Target, a glutaredoxin protein from unclassified Caudoviricetes: MIKTFYTVYTTSAFECPYCKIALDLLRVYGVDFIVKDINIDAGAREEFLAAGHTKVPQCYREDVLIGGSDKLKEHLRMTLVGAQNEAEIERKTKF

Starting nanobody, numbered sequentially along its chain: QVQLQESGGGLVQPGGSLRLSCAASGTTIRYNAMGWYRQAPGKERELVASISNGGRTKYAESVEGRFTISRDNVKNTLYLQMNSLKPEDTAMYYCRDEYYGSWGQGTQVTVSS

Predicted starting complex, target first:
């Protein structure tokens, strides 16, 4: 089985509703993830800026950019839906 | 309400060891990424170690091989085992629940001869 690891760049500098959505999606789908807060982690901030990002969240699967929370939602639905019906996934991810 | 309480800090000689604990309430840490951070006087707070919800760990380069993050989901407690301590490790250490963004109040670690 393929082990998939996700990284989410977030910030604590202000309220970030889309960051919460991204984290909720990762928890609901039960995937493995870490969080990099660019406000308090200088290494994460350098990575974020070097990648050319200007908005949070930014989500990665391994080293491959997915994008923000909308892109993450579509990615998880497409990647993990193969054995699940859409109604069940829609209920788990509604907001 | 999420509450995080660190303990286990203190004064230790170079080369010594300490084990930090972070007892959590108001959240079940098994579902969240968790981290240990530190802040030395005059410096920004920095990530020391993180553990994913699935148990994968990551360490700052300066502590790798010396520190071990772990958690006990039954006790709802996060740990940081710190071995081979150096004066550069002197800092206030904080645990963080990365899902809620909650911090503990910190526990002081001082490494001095």
């Amino acid at each position: 089985m393929i082990k998939t690891f996700y990284t989410v760049y977030t910030t604590s500098a202000f309220e970030c509703p889309y960051c919460k959505i991204a984290l909720d999606l990762l928890r609901v789908y039960g995937v493995d993830f870490i969080v990099k807060d660019i406000n308090i982690d200088a290494g994460a901030r350098e990575e974020f800026l070097a990648a050319g990002h200007t908005k949070v969240p930014q989500c990665y699967r391994e080293d491959v950019l997915i994008g923000g929370s909308d892109k993450l939602k579509e990615h998880l639905r497409m990647t993990l839906v193969g054995a699940q019906n859409e109604a069940e996934i829609e209920r788990k991810t509604k907001f | 309400q999420v509450q995080l309480q660190e303990s286990g800090g203190g004064l230790v000689q170079p080369g010594g060891s300490l084990r930090l604990s972070c007892a959590a309430s108001g959240t079940t840490i098994r579902y969240n990424a968790m981290g240990w951070y530190r802040q030395a006087p005059g410096k920004e707070r920095e990530l020391v170690a993180s553990i994913s919800n699935g148990g994968r760990t990551k360490y700052a380069e300066s502590v790798e091989g010396r520190f071990t993050i772990s958690r006990d989901n039954v006790k709802n407690t996060l740990y940081l085992q710190m071995n081979s301590l150096k004066p550069e490790d002197t800092a206030m250490y904080y645990c963080r629940d990365e899902y809620y963004g909650s911090w503990g109040q910190g526990t002081q670690v001082t490494v001095s001869s």

All structures and binding effects described here came from computation, and none was measured.

## Round 1: CDR2

The first mutation was N53->Y. The starting nanobody had no reliable placement on the target, so its N53 had no known partners. The change was predicted to be damaging. The variant could not be placed reliably either, leaving no contacts to explain the result, and the starting design remained the running best.

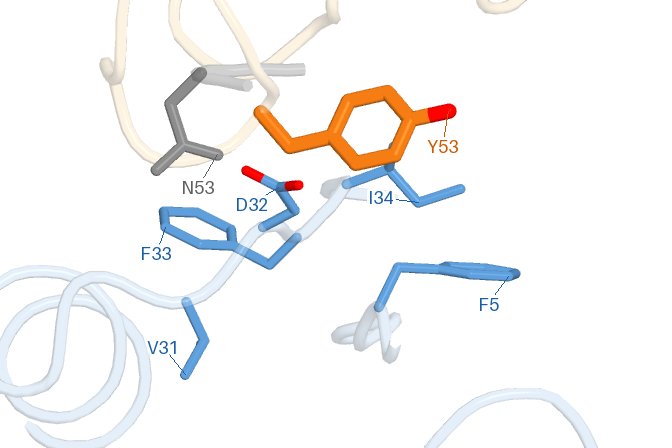
N53->Y near target V31, D32 and F33, with the old side chain gray, the new one orange and target residues blue. Only one of the repeated predictions is pictured each time, with dashes for its possible hydrogen bonds; the text follows the consensus of the predictions, so the two can differ.

## Round 2: CDR2 and CDR3

K58->N/E98->D/Y99->V shortened three side chains whose partners were still unknown. The modelled interface improved, and this became the running best.

The nanobody now had a defined position, with its D98 against target V35, its V99 against target F33, and its N58 grazing target I34, K36 and D41. Smaller residues may have let it approach the target's strand more closely, though no single mutation could be credited.

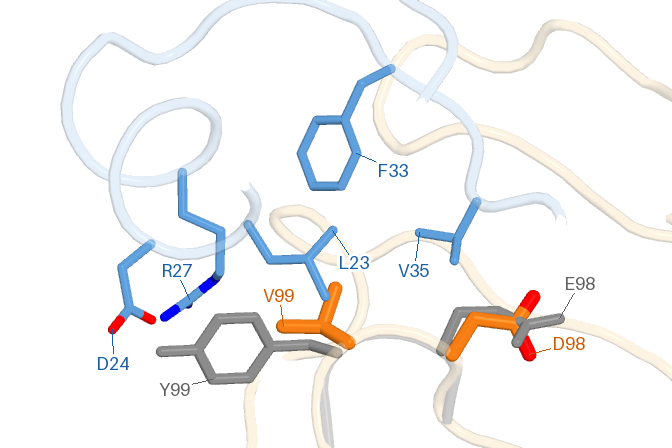
Y99->V/E98->D with target L23, R27, F33 and V35.

## Round 3: CDR1

A33->S added a hydroxyl to a binder alanine that rested on target F33. This was predicted to be highly advantageous and was carried forward.

The serine lay along target F33, I34 and V35 and hydrogen-bonded to the V35 backbone. An exposed strand can offer unpaired backbone groups even where its side chains are hydrophobic, and serine probably satisfied one while adding little bulk.

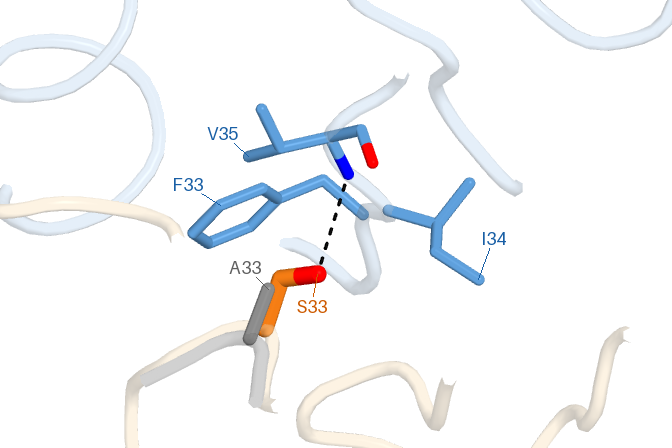
A33->S beside target F33, I34 and V35.

## Round 4: CDR1 and CDR2

In R30->H/Y31->G/S50->P, the binder's R30 had no lasting partner, its Y31 brushed target R27 and F33, and its S50 touched target I34. The modelled interface deteriorated sharply, so the running best stood.

Contacts at the mutated sites were much the same, but binder S52 lost its packing against target F33. Glycine loosens a backbone while proline restricts it and removes an amide hydrogen, so either might have disturbed the loops.

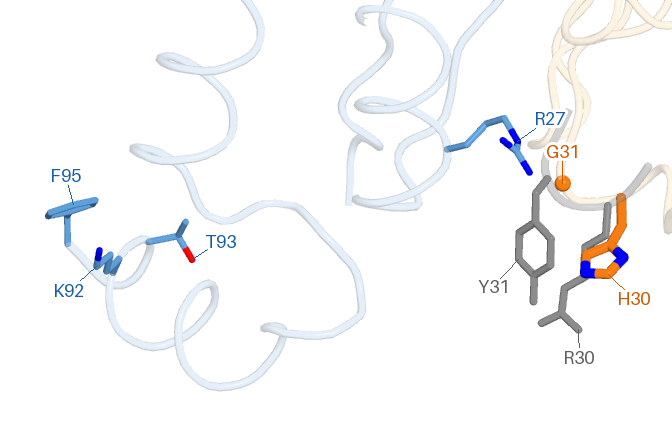
Y31->G/R30->H with target R27, K92, T93 and F95.

## Round 5: position 56

R56->Y replaced a binder arginine that lay against target F5 and formed a salt bridge with target E62. The mutation was predicted to be severely damaging and was dropped.

Tyrosine still reached target F5, but the salt bridge was gone, and binder S52 lost its own contact with F5. Arginine probably suited this spot by combining a long, flexible stem for packing with a positive tip near an acidic residue.

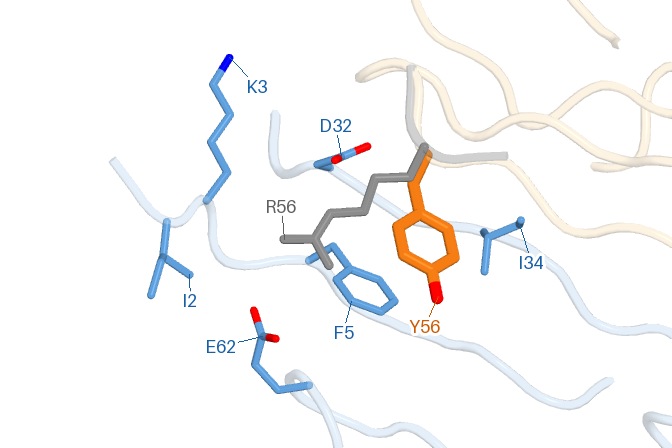
R56->Y with target F5, D32, I34 and E62.

## Round 6: position 32

The binder's N32 hydrogen-bonded to target R27 before N32->L removed its amide. The modelled interface improved, giving a new running best.

Leucine made no persistent contact with the target, so contacts did not explain the gain. It may have favored a useful CDR1 shape, and the lost hydrogen bond was evidently dispensable.

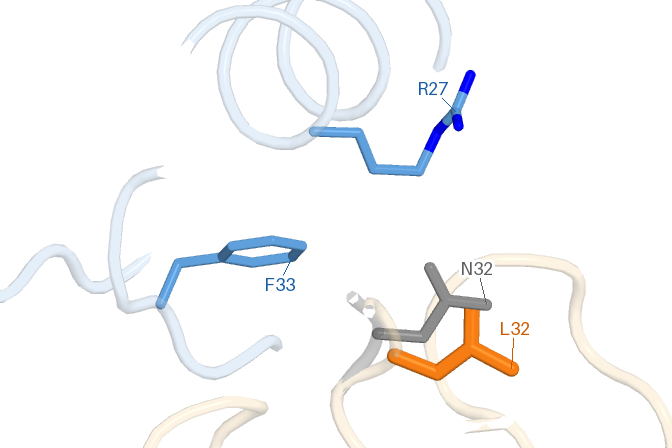
N32->L near target R27 and F33.

## Round 7: position 28

T28->I altered a CDR1 residue with no regular partner on the target. It was predicted to be tolerated, with essentially no net change, and the running best kept threonine.

Isoleucine found no partner either. Binder N53 gained a backbone-to-backbone hydrogen bond with target F33, while binder S50 lost touch with target I34. Position 28 probably lay too far out for added hydrophobicity to matter.

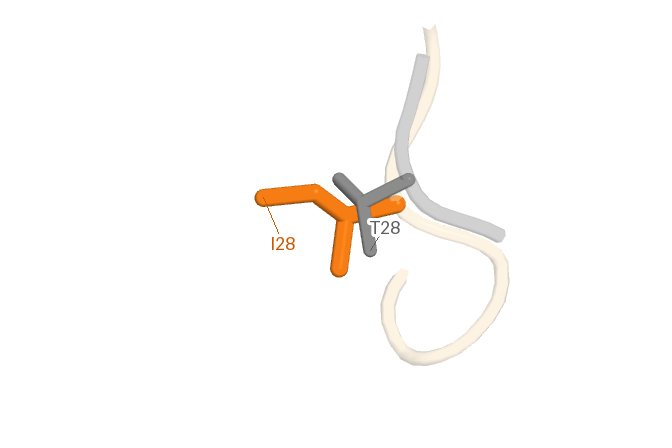
T28->I, with no target residue close enough to be drawn.

## Round 8: three serines

S33->G/S50->P/S52->T changed three binder residues that all touched target I34. Binder S33 also packed against and hydrogen-bonded to target V35, while binder S52 met target F5 and F33 and hydrogen-bonded to target D32. The combination was predicted to be very damaging and was discarded.

The variant had no dependable placement. Losing the hydroxyl gained in round 3 was a plausible cause, although proline or the branched threonine could also have spoiled the fit.

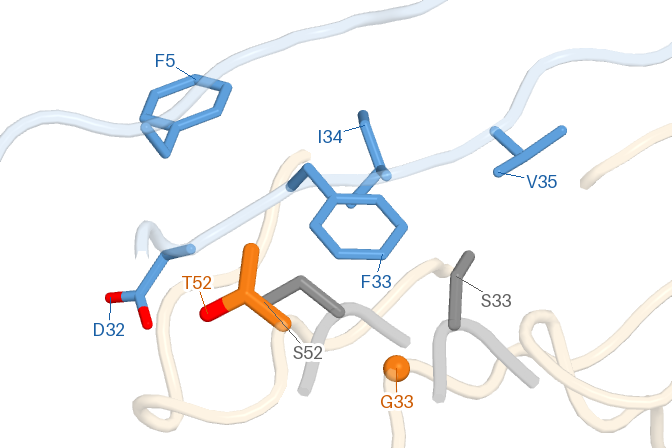
S52->T/S33->G with target F5, D32, F33, I34 and V35.

## Round 9: positions 58 and 98

N58->Y/D98->A replaced the binder's N58, in slight contact with target I34 and K36, and its D98, which rested on target V35. The modelled interface deteriorated greatly, and neither mutation was kept.

The binding position became uncertain. Tyrosine may have crowded the edge of the site, or alanine may have been too short to replace aspartate.

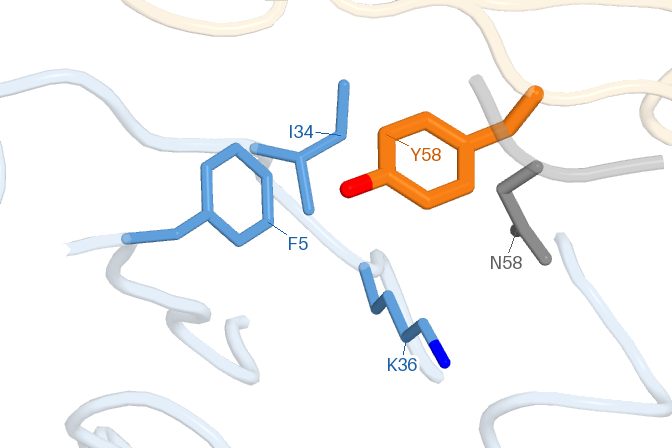
N58->Y near target F5, I34 and K36.

## Round 10: positions 28 and 31

T28->S/Y31->M paired a binder threonine that made no stable contact with a tyrosine that only skimmed target R27 and F33. The pair was predicted to be advantageous and entered the running best.

Binder M31 settled against target R27 and G30, S28 stayed unengaged, and S50 lost its contact with target I34. Flexible methionine may have followed the end of the target helix better than a rigid ring, but its effect was not isolated.

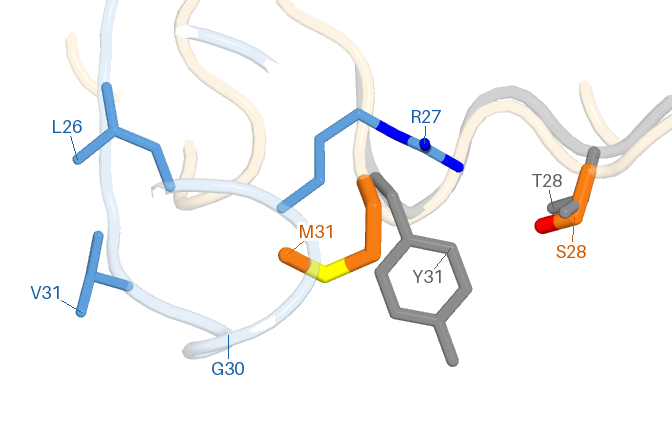
Y31->M/T28->S with target L26, R27, G30 and V31.

## Round 11: positions 52, 56 and 96

Next came S52->R/R56->Y/R96->W. Binder S52 hydrogen-bonded to target D32 and lay against F33 and I34, while binder R56 touched target F5. Binder R96 formed a salt bridge with target D37 and contacted I40. The set was predicted to be heavily damaging and was not adopted.

No trustworthy arrangement emerged. R56->Y had already done poorly alone, and the other mutations put bulk into a probably tight site and removed the charge facing target D37.

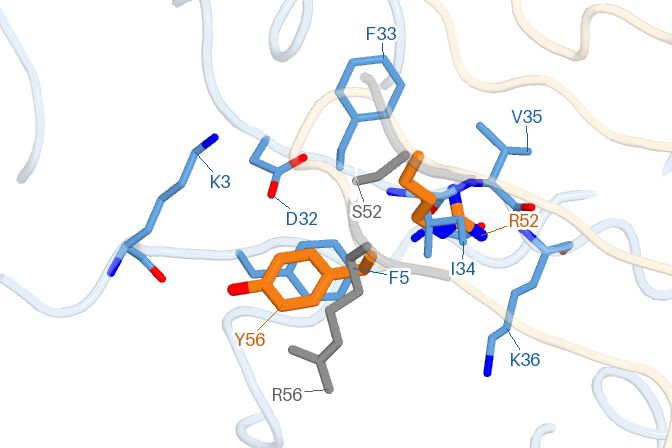
S52->R/R56->Y laid onto the earlier design's pose, with target F5, D32, F33 and I34.

## Round 12: positions 52, 96 and 100

S52->R/R96->K/Y100->G changed the binder's partners for target D32 and D37, along with its Y100, which both packed against and hydrogen-bonded to target R27. The modelled interface deteriorated markedly, leaving the running best unchanged.

The nanobody could no longer be placed with confidence. Lysine preserved the charge at 96, but glycine removed the whole side chain facing target R27, and arginine at 52 may have been too large.

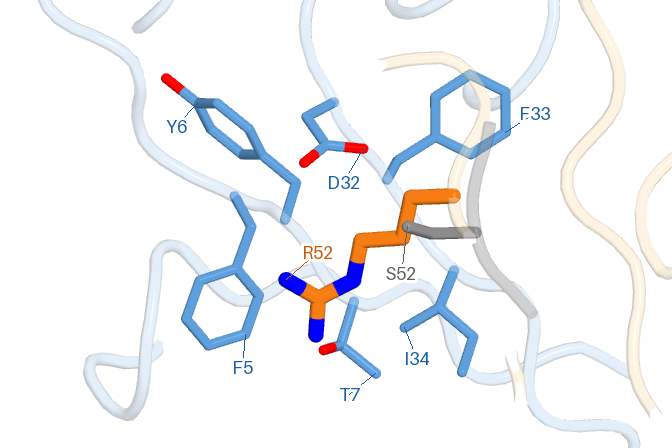
S52->R near target F5, D32, F33 and I34.

## Round 13: positions 52, 56 and 96 revisited

S52->T/R56->L/R96->K altered the binder residues meeting target D32, F5 and D37, respectively. Predicted to be strongly damaging, these mutations were set aside.

The variant lacked a settled position, even though each new residue kept something of the old: a hydroxyl, a nonpolar stem or a charge. Shape may have mattered too, since threonine adds a branch and lysine lacks arginine's broad hydrogen-bonding tip. Leucine also removed the charge at 56.

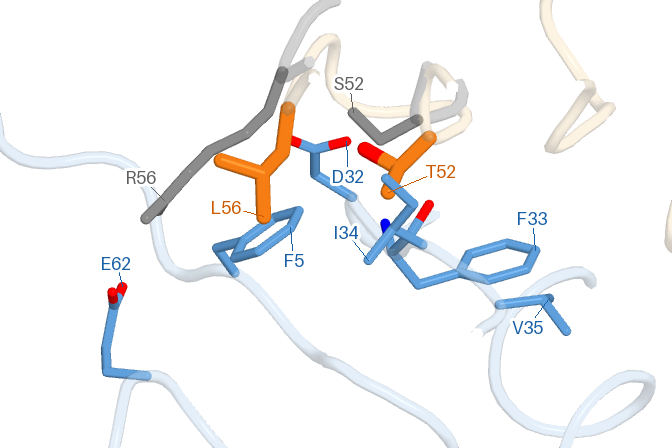
S52->T/R56->L laid onto the earlier design's pose, with target F5, D32, I34 and E62.

## Round 14: positions 33, 52 and 96

S33->V/S52->T/R96->Q replaced the two binder serines bonded to target V35 and D32 and the arginine paired with target D37. A steep deterioration of the modelled interface followed, and the running best stayed.

Placement was again unreliable. Valine's side chain cannot hydrogen-bond and glutamine cannot form a salt bridge, so two polar anchors were probably compromised together.

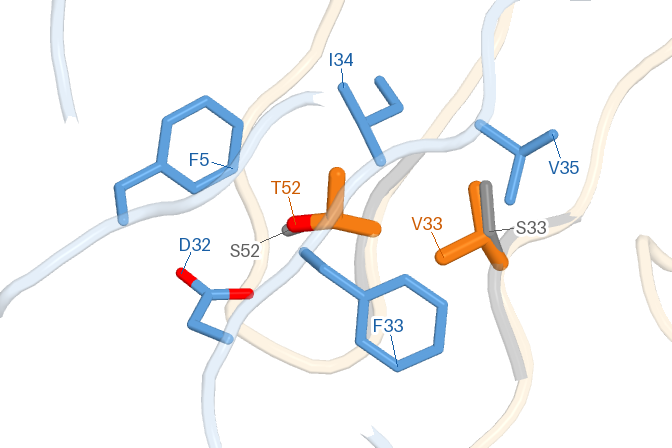
S33->V/S52->T laid onto the earlier design's pose, with target D32, F33, I34 and V35.

## Round 15: all three loops

Before M31->Y/G54->N/V99->Y, binder M31 touched target R27 and G30, the binder G54 backbone hydrogen-bonded to target D32, and binder V99 nestled against target L23 and F33. The mutations were predicted to be very damaging and were left behind.

No clear binding position survived. Both tyrosines restored starting residues that may have fitted less well, and asparagine could have strained the CDR2 turn.

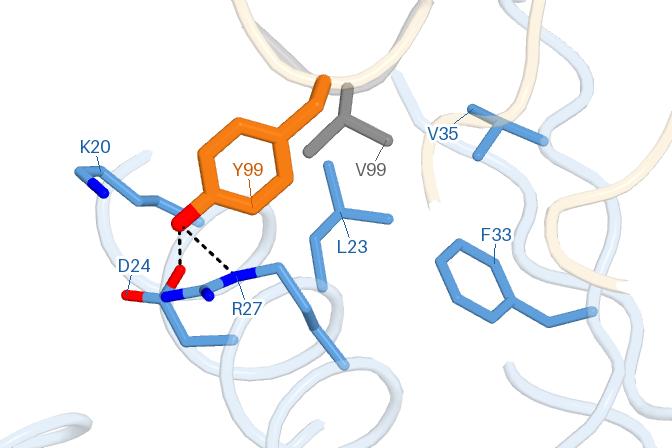
V99->Y with target L23, D24, R27, F33 and V35.

## Round 16: positions 53 and 98

N53->R/D98->E lengthened two binder side chains. Its N53 had hydrogen-bonded to the backbone of target V31 and F33 and lain against F33, and its D98 had touched target V35. The modelled interface deteriorated badly, so neither was retained.

The variant's position was unresolved. Bonding to a backbone demands precise reach, which arginine may have overshot. Glutamate kept the charge at 98 but may also have been too long.

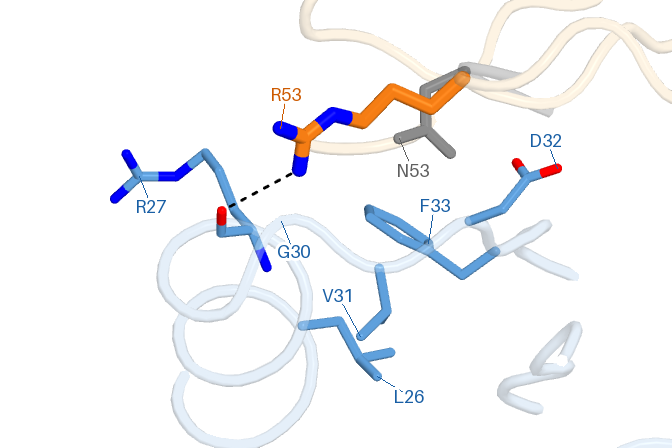
N53->R with target G30, V31, D32 and F33.

## Round 17: positions 51 and 52

I51->Y/S52->D changed the binder's I51, which just reached target I34, and its S52, which hydrogen-bonded to target D32 and touched F33 and I34. This was predicted to be severely damaging, and the running best held.

The complex could not be modelled reliably. Aspartate would have set a negative charge beside target D32, and tyrosine might have disrupted packing at the base of CDR2.

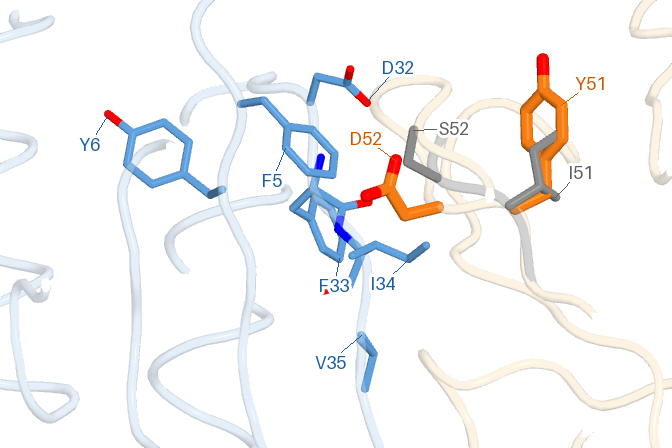
S52->D/I51->Y laid onto the earlier design's pose, with target F5, D32, F33 and I34.

## Round 18: positions 53, 56 and 99

N53->Y/R56->N/V99->L replaced the binder's link to the backbone of target V31 and F33, its contact with target F5, and its valine against target L23 and F33. The modelled interface deteriorated drastically, and none was carried forward.

With no credible placement, the cause stayed open. Tyrosine, like arginine, may have been too large at 53, asparagine offered less reach and no charge at 56, and leucine may have overfilled 99.

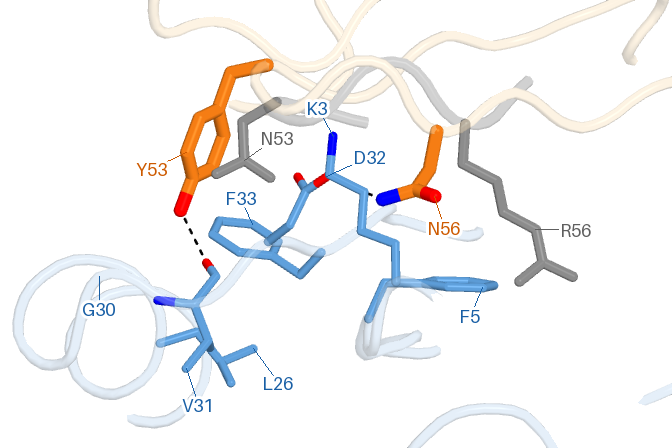
N53->Y/R56->N with target F5, V31, D32 and F33.

## Round 19: positions 31 and 54

M31->Y/G54->R altered the binder methionine lying against target R27 and G30 and the glycine whose backbone bonded to target D32. The pair was predicted to be damaging and was not kept.

Binder Y31 touched target R27 but not G30. Binder R54 hydrogen-bonded to the target G30 backbone and leaned on D32, while binder S50 regained target I34. These additions apparently did not make up for the lost backbone bond to target D32 and the reduced packing at 31.

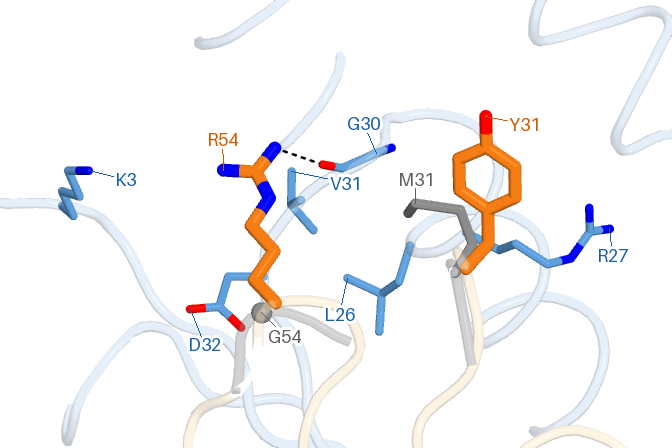
M31->Y/G54->R with target R27, G30, V31 and D32.

## What the target wants

The best design came from round 10 and carried T28->S/Y31->M/N32->L/A33->S/K58->N/E98->D/Y99->V. Its modelled interface was confidently placed and greatly improved over the start.

Final nanobody: QVQLQESGGGLVQPGGSLRLSCAASGTSIRMLSMGWYRQAPGKERELVASISNGGRTNYAESVEGRFTISRDNVKNTLYLQMNSLKPEDTAMYYCRDDVYGSWGQGTQVTVSS

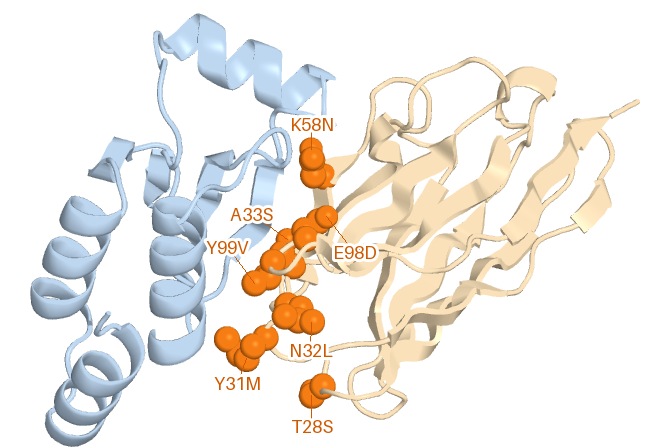
The final complex, with the target pale blue, the binder pale orange and side chains that differ from the start as orange spheres.

The predictions favored small polar residues along the target's V31 to V35 stretch. Binder S33 bonded to the target V35 backbone and gave the clearest single gain. Binder N53 bonded to the backbone of target V31 and F33, while binder S52 and the G54 backbone engaged target D32.

Around this core, the models favored arginine at binder 56 against target F5, and at binder 96 for a salt bridge with target D37. Compact binder D98 met target V35, and binder V99 met target L23 and F33. Flexible M31 and aromatic Y100 on the binder covered target R27. The framework contributed too, with Y37 and W103 against target I40, and L47 touching target D41 and sharing a backbone hydrogen bond with I40. Leucine was preferred at binder 32 despite making no lasting contact.

The predictions argued against enlarging binder positions 52 to 54 or 99, placing an acid beside target D32, putting proline at binder 50, or giving up S33 or either interface arginine. Most of these warnings came from combined mutations, so they are less certain than the isolated preferences for S33, L32 and R56.